# Side-chain replacements in a nanobody against ribosome silencing factor

The target is ribosome silencing factor from Desulfurella: MNEILNILCEKKIENIKIIDMRRIQVLFDYFIIGTSNSLNQSLACIDELDKLNAINHVESDDKGDWILIDTGSTIVHLFSESKRKEIDLEYLWKDMPIETFKCK

The starting nanobody, numbered sequentially along its chain, is: QVKLEESGGGLVQAGRSLRLSCAASEHLSSFFMVGWFRQAPGKERESVAVILNRFGGISYADSVKGRFTISRDNAKKTLYLQMNSLKPEDTAVYYCAALELGSSDGFSWGQGTQVTVSS

A model of the two together, with the target as the first chain:
């Protein structure tokens, strides 16, 4: 998970939240949610994660406003700011432990 | 856009059970997420029970764990919520919802069904 967070920070992904999903019976441990300002920024994150052999699956809407990166135990959601507010996964799982990750 | 229609709401005494149904126009397993939400008067809409189809899991609100059970019948395109040991605080309008990652509209919502639990 730390390698994933380091890549997101290096690529300037904003407002990174970690939702601990281990309390529920799902096939993964964490959501990571971050704001991406462009498709190119998101693709840069994907390229670095792929170099780590971390990616099982990538899924996206047509415009790249919501990109899901399945790394196995951690599911990364990269949103545009407007799409992040619209979907609001943080509110959906507000009963789960949520941590704000501060980049150095 | 998927069409969602809830049924099975009503007035029920505390401690009793209700079963909600949601008829969908598409197969439920094709969505990233399907679930039941509720909104009590003067409160924000909150999740009650959610199925994460892609990742194989079910999430319940802490307030309903052990009492409510979500299930789906994909062949019948129907989502269910079995509500046991109902309490007055479960009184709300209950909504069926679906979320597709590829959809520009985000969540699709039903019109809701009222559940009222009397003491």
């Amino acid at each position: 998970m730390n390698e994933i967070l380091n890549i997101l920070c290096e690529k300037k992904i904003e407002n990174i939240k970690i939702i601990d999903m281990r309390r529920i019976q799902v096939l993964f441990d964490y959501f990571i949610i971050g704001t991406s300002n462009s498709l190119n920024q998101s693709l840069a994150c994907i390229d670095e994660l792929d170099k780590l052999n971390a990616i099982n699956h990538v899924e996206s809407d047509d415009k790249g406003d919501w990109i899901l990166i399945d790394t196995g135990s951690t599911i990364v959601h990269l949103f545009s700011e407007s799409k992040r507010k619209e979907i609001d996964l943080e509110y959906l799982w507000k009963d789960m432990p949520i941590e704000t990750f501060k980049c150095k | 856009q998927v069409k969602l229609e809830e049924s099975g709401g009503g007035l029920v005494q505390a401690g009793r059970s209700l079963r909600l149904s949601c008829a969908a126009s598409e197969h439920l397993s094709s969505f990233f997420m399907v679930g039941w939400f509720r909104q009590a008067p003067g409160k924000e809409r909150e999740s009650v029970a959610v199925i994460l189809n892609r990742f194989g899991g079910i999430s319940y609100a802490d307030s309903v764990k052990g009492r409510f059970t979500i299930s789906r019948d994909n062949a019948k395109k129907t989502l269910y919520l079995q509500m046991n040991s109902l309490k007055p605080e479960d009184t709300a309008v209950y909504y069926c919802a679906a979320l597709e990652l590829g959809s520009s509209d985000g969540f699709s919502w039903g019109q809701g069904t009222q559940v009222t639990v009397s003491s």

All structures and binding effects described here were predicted by computation, and none was measured.

Round 1. The starting design served as the first reference, the best design so far. Its CDR3 residue Leu99, which rested against target Trp66 and Ile87, was changed to Phe. The predicted effect was strongly negative, and the replacement was dropped. No reliable binding pose emerged, so new contacts could not be assigned. A rigid aromatic ring may have been a poor fit for the space that leucine occupied.

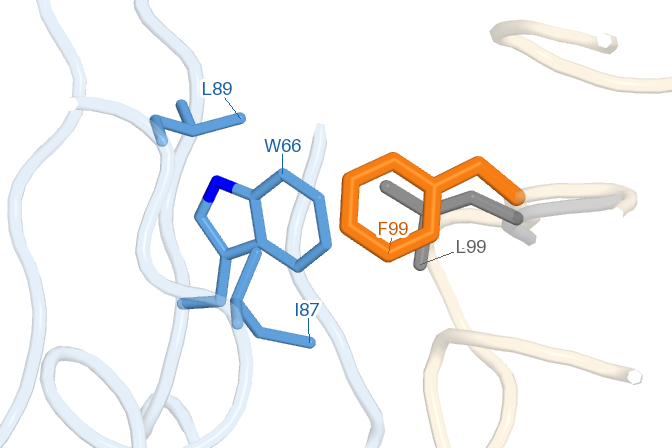
Leu99 to Phe near target Trp66, Ile87 and Leu89, with the old side chain in gray, the new one in orange and target residues in blue. Each close-up shows one of several predicted models, with close polar atoms joined by dashes; the text counts only contacts that most of the models share.

Round 2. The replacement was Leu101 to Asn in CDR3, where leucine packed against target Glu59, Ser60, Trp66 and Leu68. This variant was predicted to bind worse and was set aside. Asn101 made hydrogen bonds to the target backbone at Ser60, Asp61 and Trp66, but lost Leu68. The new polar bonds probably did not repay the loss of hydrophobic packing.

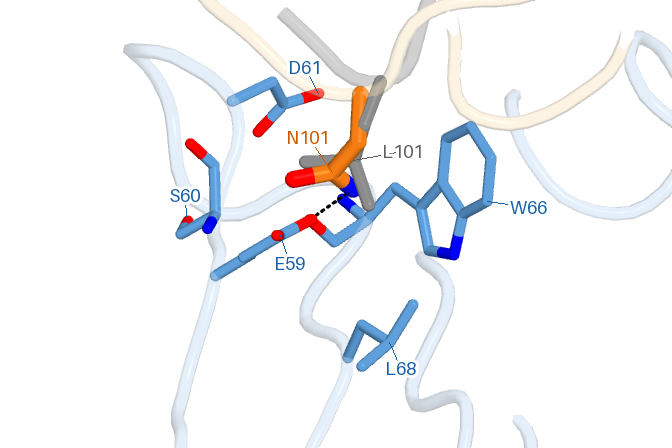
Leu101 to Asn, with target Glu59, Ser60, Asp61, Trp66 and Leu68.

Round 3. Phe107 to Trp altered a CDR3 residue that only grazed target Ile87. The change was expected to help, and the variant became the reference. Trp107 formed a hydrogen bond to the backbone of Ile87 and packed against target Leu92, although binder Leu52 lost contact with target Phe28. Tryptophan has a longer reach than phenylalanine and a ring NH that can donate a hydrogen bond, and both may have contributed.

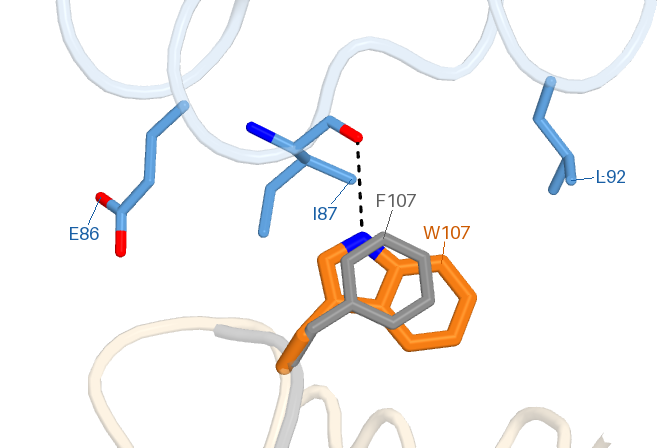
Phe107 to Trp, with target Glu86, Ile87 and Leu92.

Round 4. Next came Leu99 to Tyr, at the CDR3 position lying against target Trp66 and Ile87. Predicted binding was far worse, so leucine stayed. As with phenylalanine, the complex had no dependable pose. The shared result suggested that this site needed the shape of leucine, and that adding a hydroxyl did not make a ring acceptable.

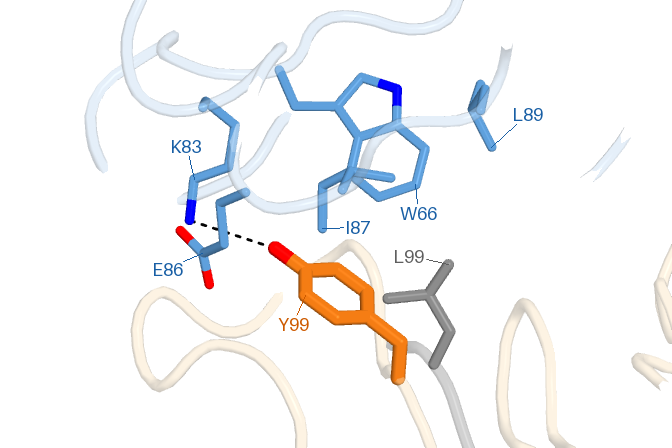
Leu99 to Tyr, with target Trp66, Lys83, Glu86, Ile87 and Leu89.

Round 5. In CDR2, Phe55 to Trp replaced a ring that packed on target Phe28 and Ile75. The predicted effect was positive, and this design became the reference. Trp55 kept those partners and added target Val26 and Phe31, so the larger ring probably covered this hydrophobic patch more fully. Elsewhere, binder Arg54 moved its salt bridge from target Glu59 to Asp70 and packed on target His57, while binder Trp107 lost contact with target Leu92.

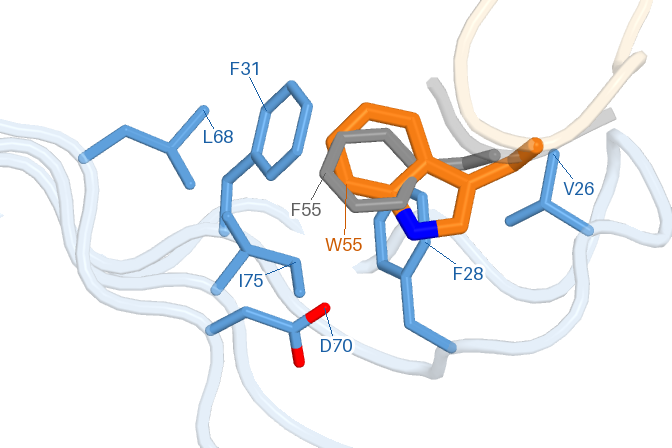
Phe55 to Trp, with target Val26, Phe28, Phe31, Leu68, Asp70 and Ile75.

Round 6. Asn53 to Val in CDR2 was combined with Glu100 to Arg in CDR3. Asn53 had no stable contact with the target, and Glu100 only brushed target Trp66. The pair was predicted to bind better, and both entered the reference. Neither new side chain held a steady contact. Binder Ser47 took over from binder Glu44 in hydrogen bonding to target Tyr91, binder Leu52 gained target Phe31, and binder Arg54 left target His57 and Asp70. The contacts did not clearly explain the gain, and neither replacement could be credited alone.

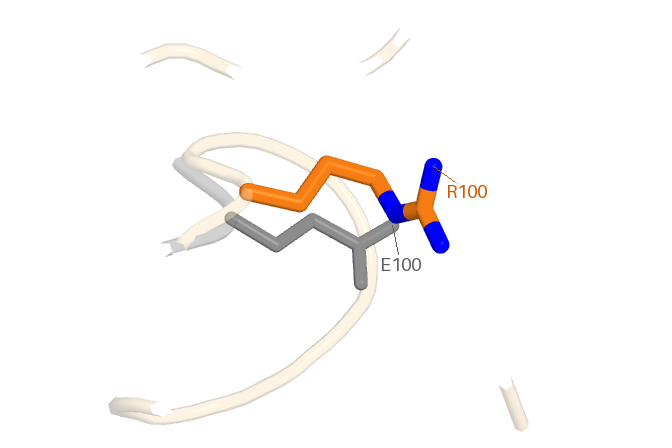
Glu100 to Arg, with no target residue close enough to be drawn.

Round 7. Met33 to Thr in CDR1 came together with Gly102 to Val in CDR3. Met33 packed against target Leu92 and Trp93, while Gly102 lay at the fringe of target Ser60, Asp61 and Asp62. The combination was expected to hurt and was not kept. Val102 packed on target Glu59, but Thr33 scarcely reached Leu92 and no longer packed on Trp93. Among other shifts, binder Phe37 lost Leu92 while binder Val50 and Trp107 gained it. Threonine may have been too short, though the pairing left the cause uncertain.

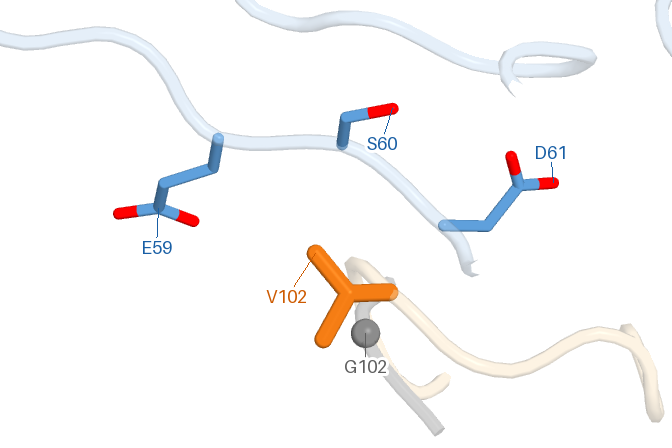
Gly102 to Val, with target Glu59, Ser60 and Asp61.

Round 8. Gly102 to Val was then made alone, at the same marginal contact with target Ser60, Asp61 and Asp62. The predicted effect was neutral, and the reference stood. Valine touched those residues as lightly as glycine had. This pointed to Thr33 as the likelier source of the loss in round 7.

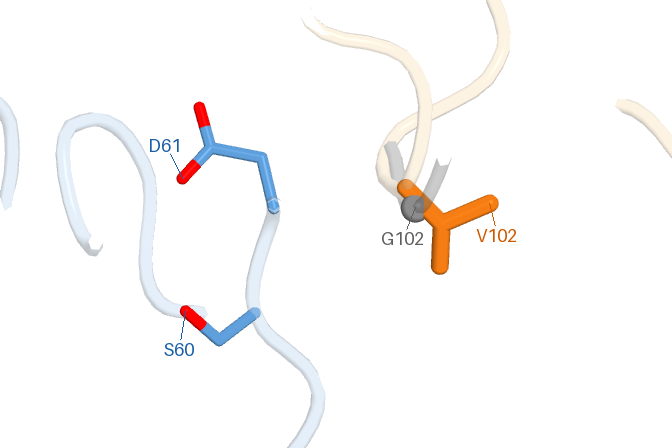
Gly102 to Val, with target Ser60 and Asp61.

Round 9. Phe32 to Tyr in CDR1 was paired with Gly102 to Val. Phe32 sat against target Trp66, Leu68 and His77, and Gly102 skimmed the target stretch from Ser60 to Asp62. The variant was predicted to bind much worse and was discarded. Tyr32 retained the packing and added a hydrogen bond to His77, while Val102 stayed peripheral. Binder Met33 traded target Trp93 for Leu89, and binder Ser47 stopped packing on target Tyr91. Since Val102 alone had been neutral, suspicion fell on the tyrosine.

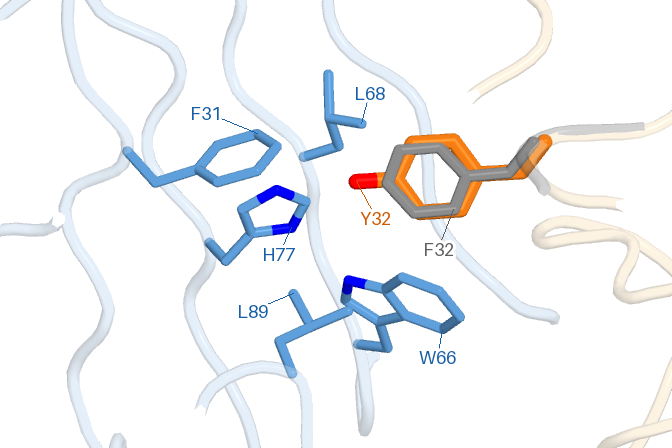
Phe32 to Tyr, with target Phe31, Trp66, Leu68, His77 and Leu89.

Round 10. Phe32 to Tyr was made by itself, on the ring that contacted target Trp66, Leu68 and His77. The predicted effect was strongly negative, so phenylalanine remained. Tyr32 again kept the same neighbors and bonded to His77, and the contacts alone did not account for the loss. One possibility was that placing a hydroxyl in this largely hydrophobic site cost more, through crowding or the removal of water, than the hydrogen bond returned.

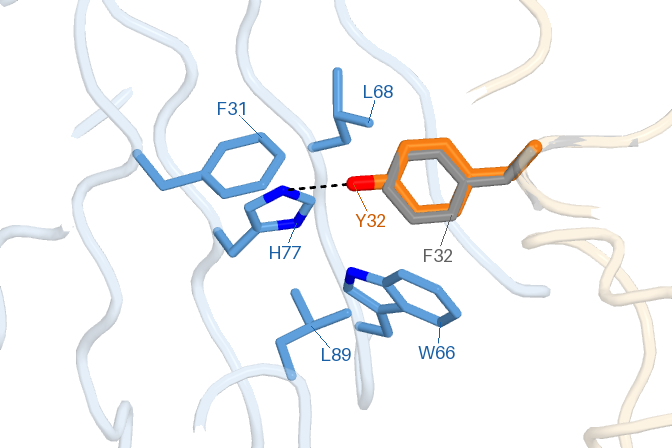
Phe32 to Tyr as a single replacement, with target Phe31, Trp66, Leu68, His77 and Leu89.

Round 11. Asp105 to Val changed a CDR3 residue in faint contact with target Glu86. It was expected neither to help nor to hurt, and it was not adopted. Val105 remained just as peripheral, while binder Arg54 gained a hydrogen bond to target His57. Removing a negative charge near a glutamate might seem useful, but the two side chains probably interacted too little for it to matter.

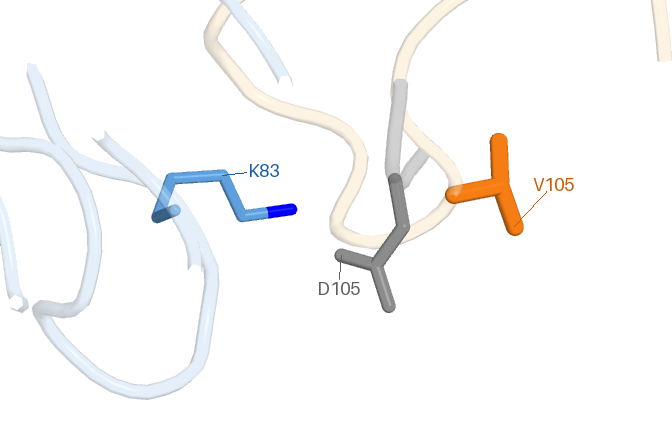
Asp105 to Val, with target Lys83.

Round 12. Met33 to Gln in CDR1 accompanied Leu101 to Phe in CDR3. The methionine lay against target Leu92 and Trp93, and the leucine against target Glu59, Ser60, Trp66 and Leu68. Together they were expected to hurt greatly, and neither was retained. Gln33 offered a hydrogen bond to Trp93 in place of hydrophobic packing. Phe101 kept the leucine's partners and added target Ile67, and the backbone of binder Ser103 and Gly106 bonded to target Lys83 and Glu86, respectively. Lost packing at position 33 or crowding at position 101 could have outweighed these additions, but the two could not be separated.

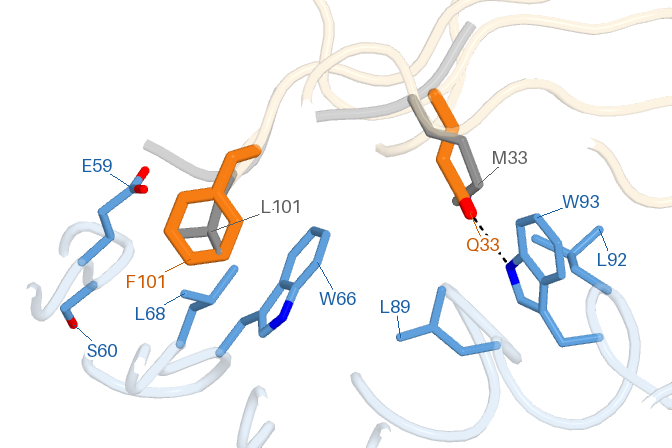
Leu101 to Phe and Met33 to Gln, with target Glu59, Ser60, Trp66, Leu68, Leu92 and Trp93.

Round 13. The replacement was Ser59 to Leu in CDR2. The serine formed a hydrogen bond to the backbone of target Leu92 and packed on target Trp93. The predicted effect was negative, and the reference was unchanged. Leu59 still touched Trp93 but lacked the hydrogen bond. Binder Ser47 also lost target Tyr91, and binder Lys65 lost its salt bridge to target Asp95, despite some added packing by binder Trp55 and Trp107. The bulkier side chain may have disturbed the fit along this target helix.

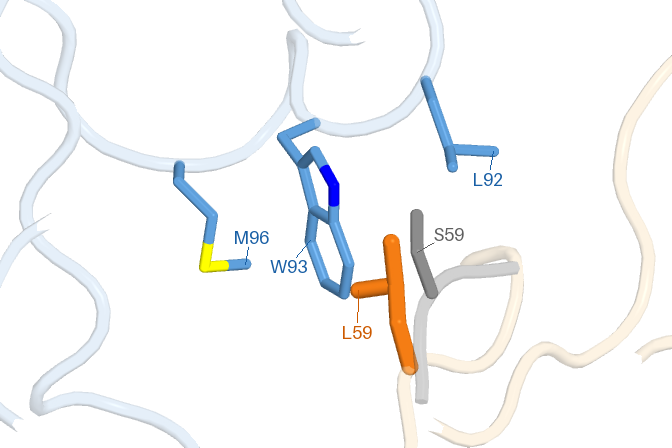
Ser59 to Leu, with target Leu92, Trp93 and Met96.

Round 14. Leu99 to Pro returned to the CDR3 contact with target Trp66 and Ile87. This design was predicted to bind far worse and was dropped. Pro99 still touched both residues, but binder Ser47 lost its hold on target Tyr91, and binder Ser59 lost its bond to target Leu92. Proline is shorter than leucine and constrains the backbone, which may have altered how the nanobody sat. Together with the aromatic variants, this suggested a narrow requirement for shape at position 99.

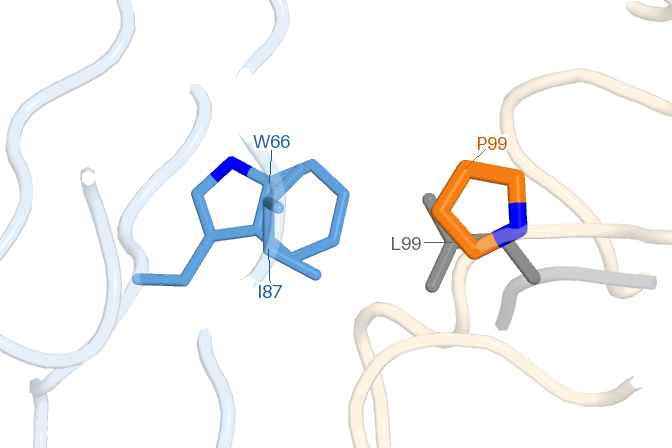
Leu99 to Pro, with target Trp66 and Ile87.

Round 15. Ser59 to Lys replaced the small CDR2 residue that bonded to the backbone of target Leu92 and touched target Trp93. It was expected to hurt badly, and serine was kept. Lys59 preserved those contacts, added packing on target Met96 and formed a salt bridge with target Asp95. However, the pose shifted, separating binder Ser47 from target Tyr91 and breaking the salt bridge between binder Arg54 and target Glu59. Leucine and lysine both disrupted the Tyr91 contact, so size seemed a likelier common problem than hydrogen bonding.

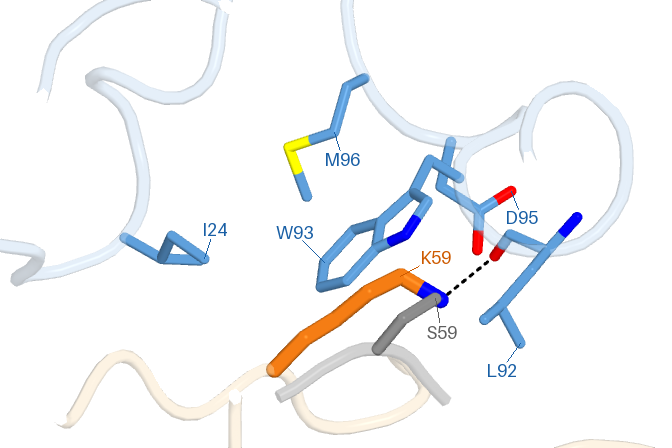
Ser59 to Lys, with target Ile24, Leu92, Trp93, Asp95 and Met96.

Round 16. Trp55 to Val changed the CDR2 ring that, in the current reference, packed against target Leu27, Phe28 and Ile75. The predicted effect was large and negative, so tryptophan stayed. Val55 reached only Phe28, and the contacts of binder Ser47 with target Tyr91 and of binder Ser59 with target Leu92 disappeared. The ranking of Trp above Phe, with Val far below Trp, suggested that this patch rewarded a broad hydrophobic side chain.

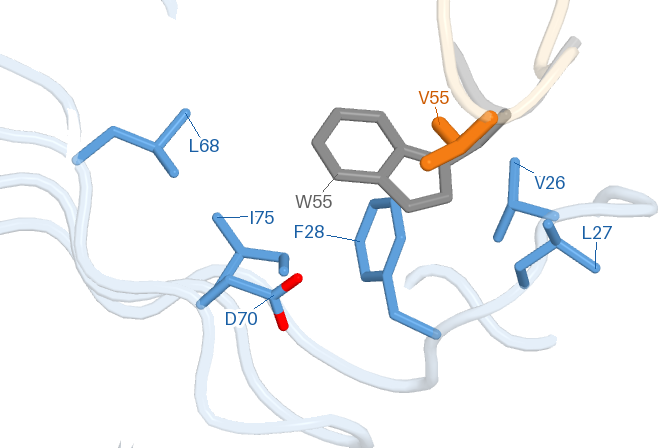
Trp55 to Val, with target Val26, Leu27, Phe28, Leu68, Asp70 and Ile75.

Round 17. Val50 to Ile and Gly57 to Asp were made together in CDR2. Val50 packed on target Trp93, and Gly57 lightly touched target Ile24, Val26 and Trp93. The variant was predicted to bind worse and was not carried forward. Ile50 added target Leu92, while Asp57 packed on target Gln25 and bonded to the backbone of Val26. Binder Ser47 lost target Tyr91 and binder Leu52 lost target Phe31, although binder Glu44 and Arg54 regained earlier contacts. The added bulk may have displaced neighboring residues, but neither replacement could be singled out.

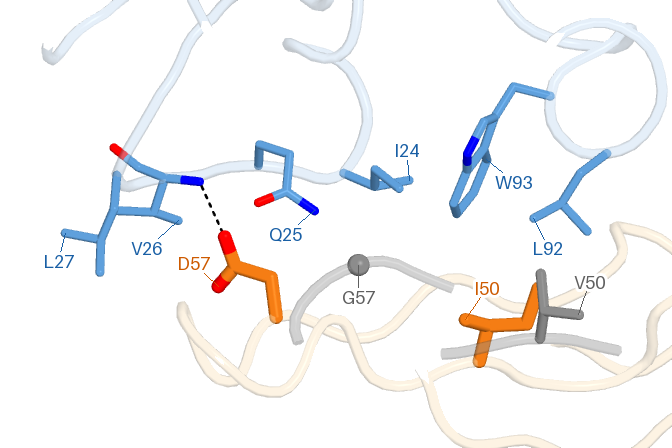
Gly57 to Asp and Val50 to Ile, with target Ile24, Gln25, Val26, Leu27, Leu92 and Trp93.

The best design overall was the reference established in round 6, carrying Asn53 to Val, Phe55 to Trp, Glu100 to Arg and Phe107 to Trp. It was predicted to bind far better than the starting nanobody, with a confidently modelled interface.

Its sequence is: QVKLEESGGGLVQAGRSLRLSCAASEHLSSFFMVGWFRQAPGKERESVAVILVRWGGISYADSVKGRFTISRDNAKKTLYLQMNSLKPEDTAVYYCAALRLGSSDGWSWGQGTQVTVSS

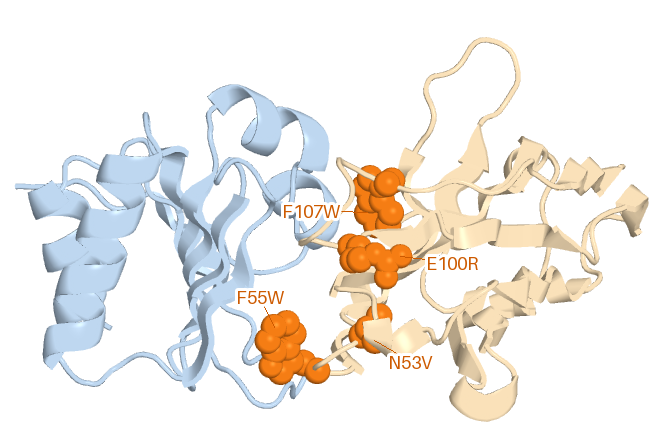
The final complex, with the target in pale blue, the binder in pale orange and the side chains that differ from the start as orange spheres.

For this target, the predictions favored well-fitted hydrophobic side chains. Around target Trp66 and Leu68 on the strands, and the nearby Ile87, they favored binder Phe32, Leu99 and Leu101. The patch formed by target Leu27, Phe28 and Ile75 suited a large aromatic, Trp55, with binder Leu52 also packing on Phe28. The target helix bearing Tyr91, Leu92 and Trp93 was met by binder Met33, Phe37 and Val50, and by the small hydrogen-bonding residues Ser47 and Ser59. Tryptophan was also favored at binder position 107, although its initial contacts did not persist in the final model. Val53 and Arg100 were supported only as a pair, and valine made little difference at the peripheral positions 102 and 105.

The predictions argued against aromatic rings or proline at binder position 99, tyrosine at 32, asparagine at 101, a small side chain at 55 and larger ones at 59. Less firmly, they argued against polar replacements for Met33. An added hydrogen bond or salt bridge was a poor reason to accept a replacement that disturbed the existing fit.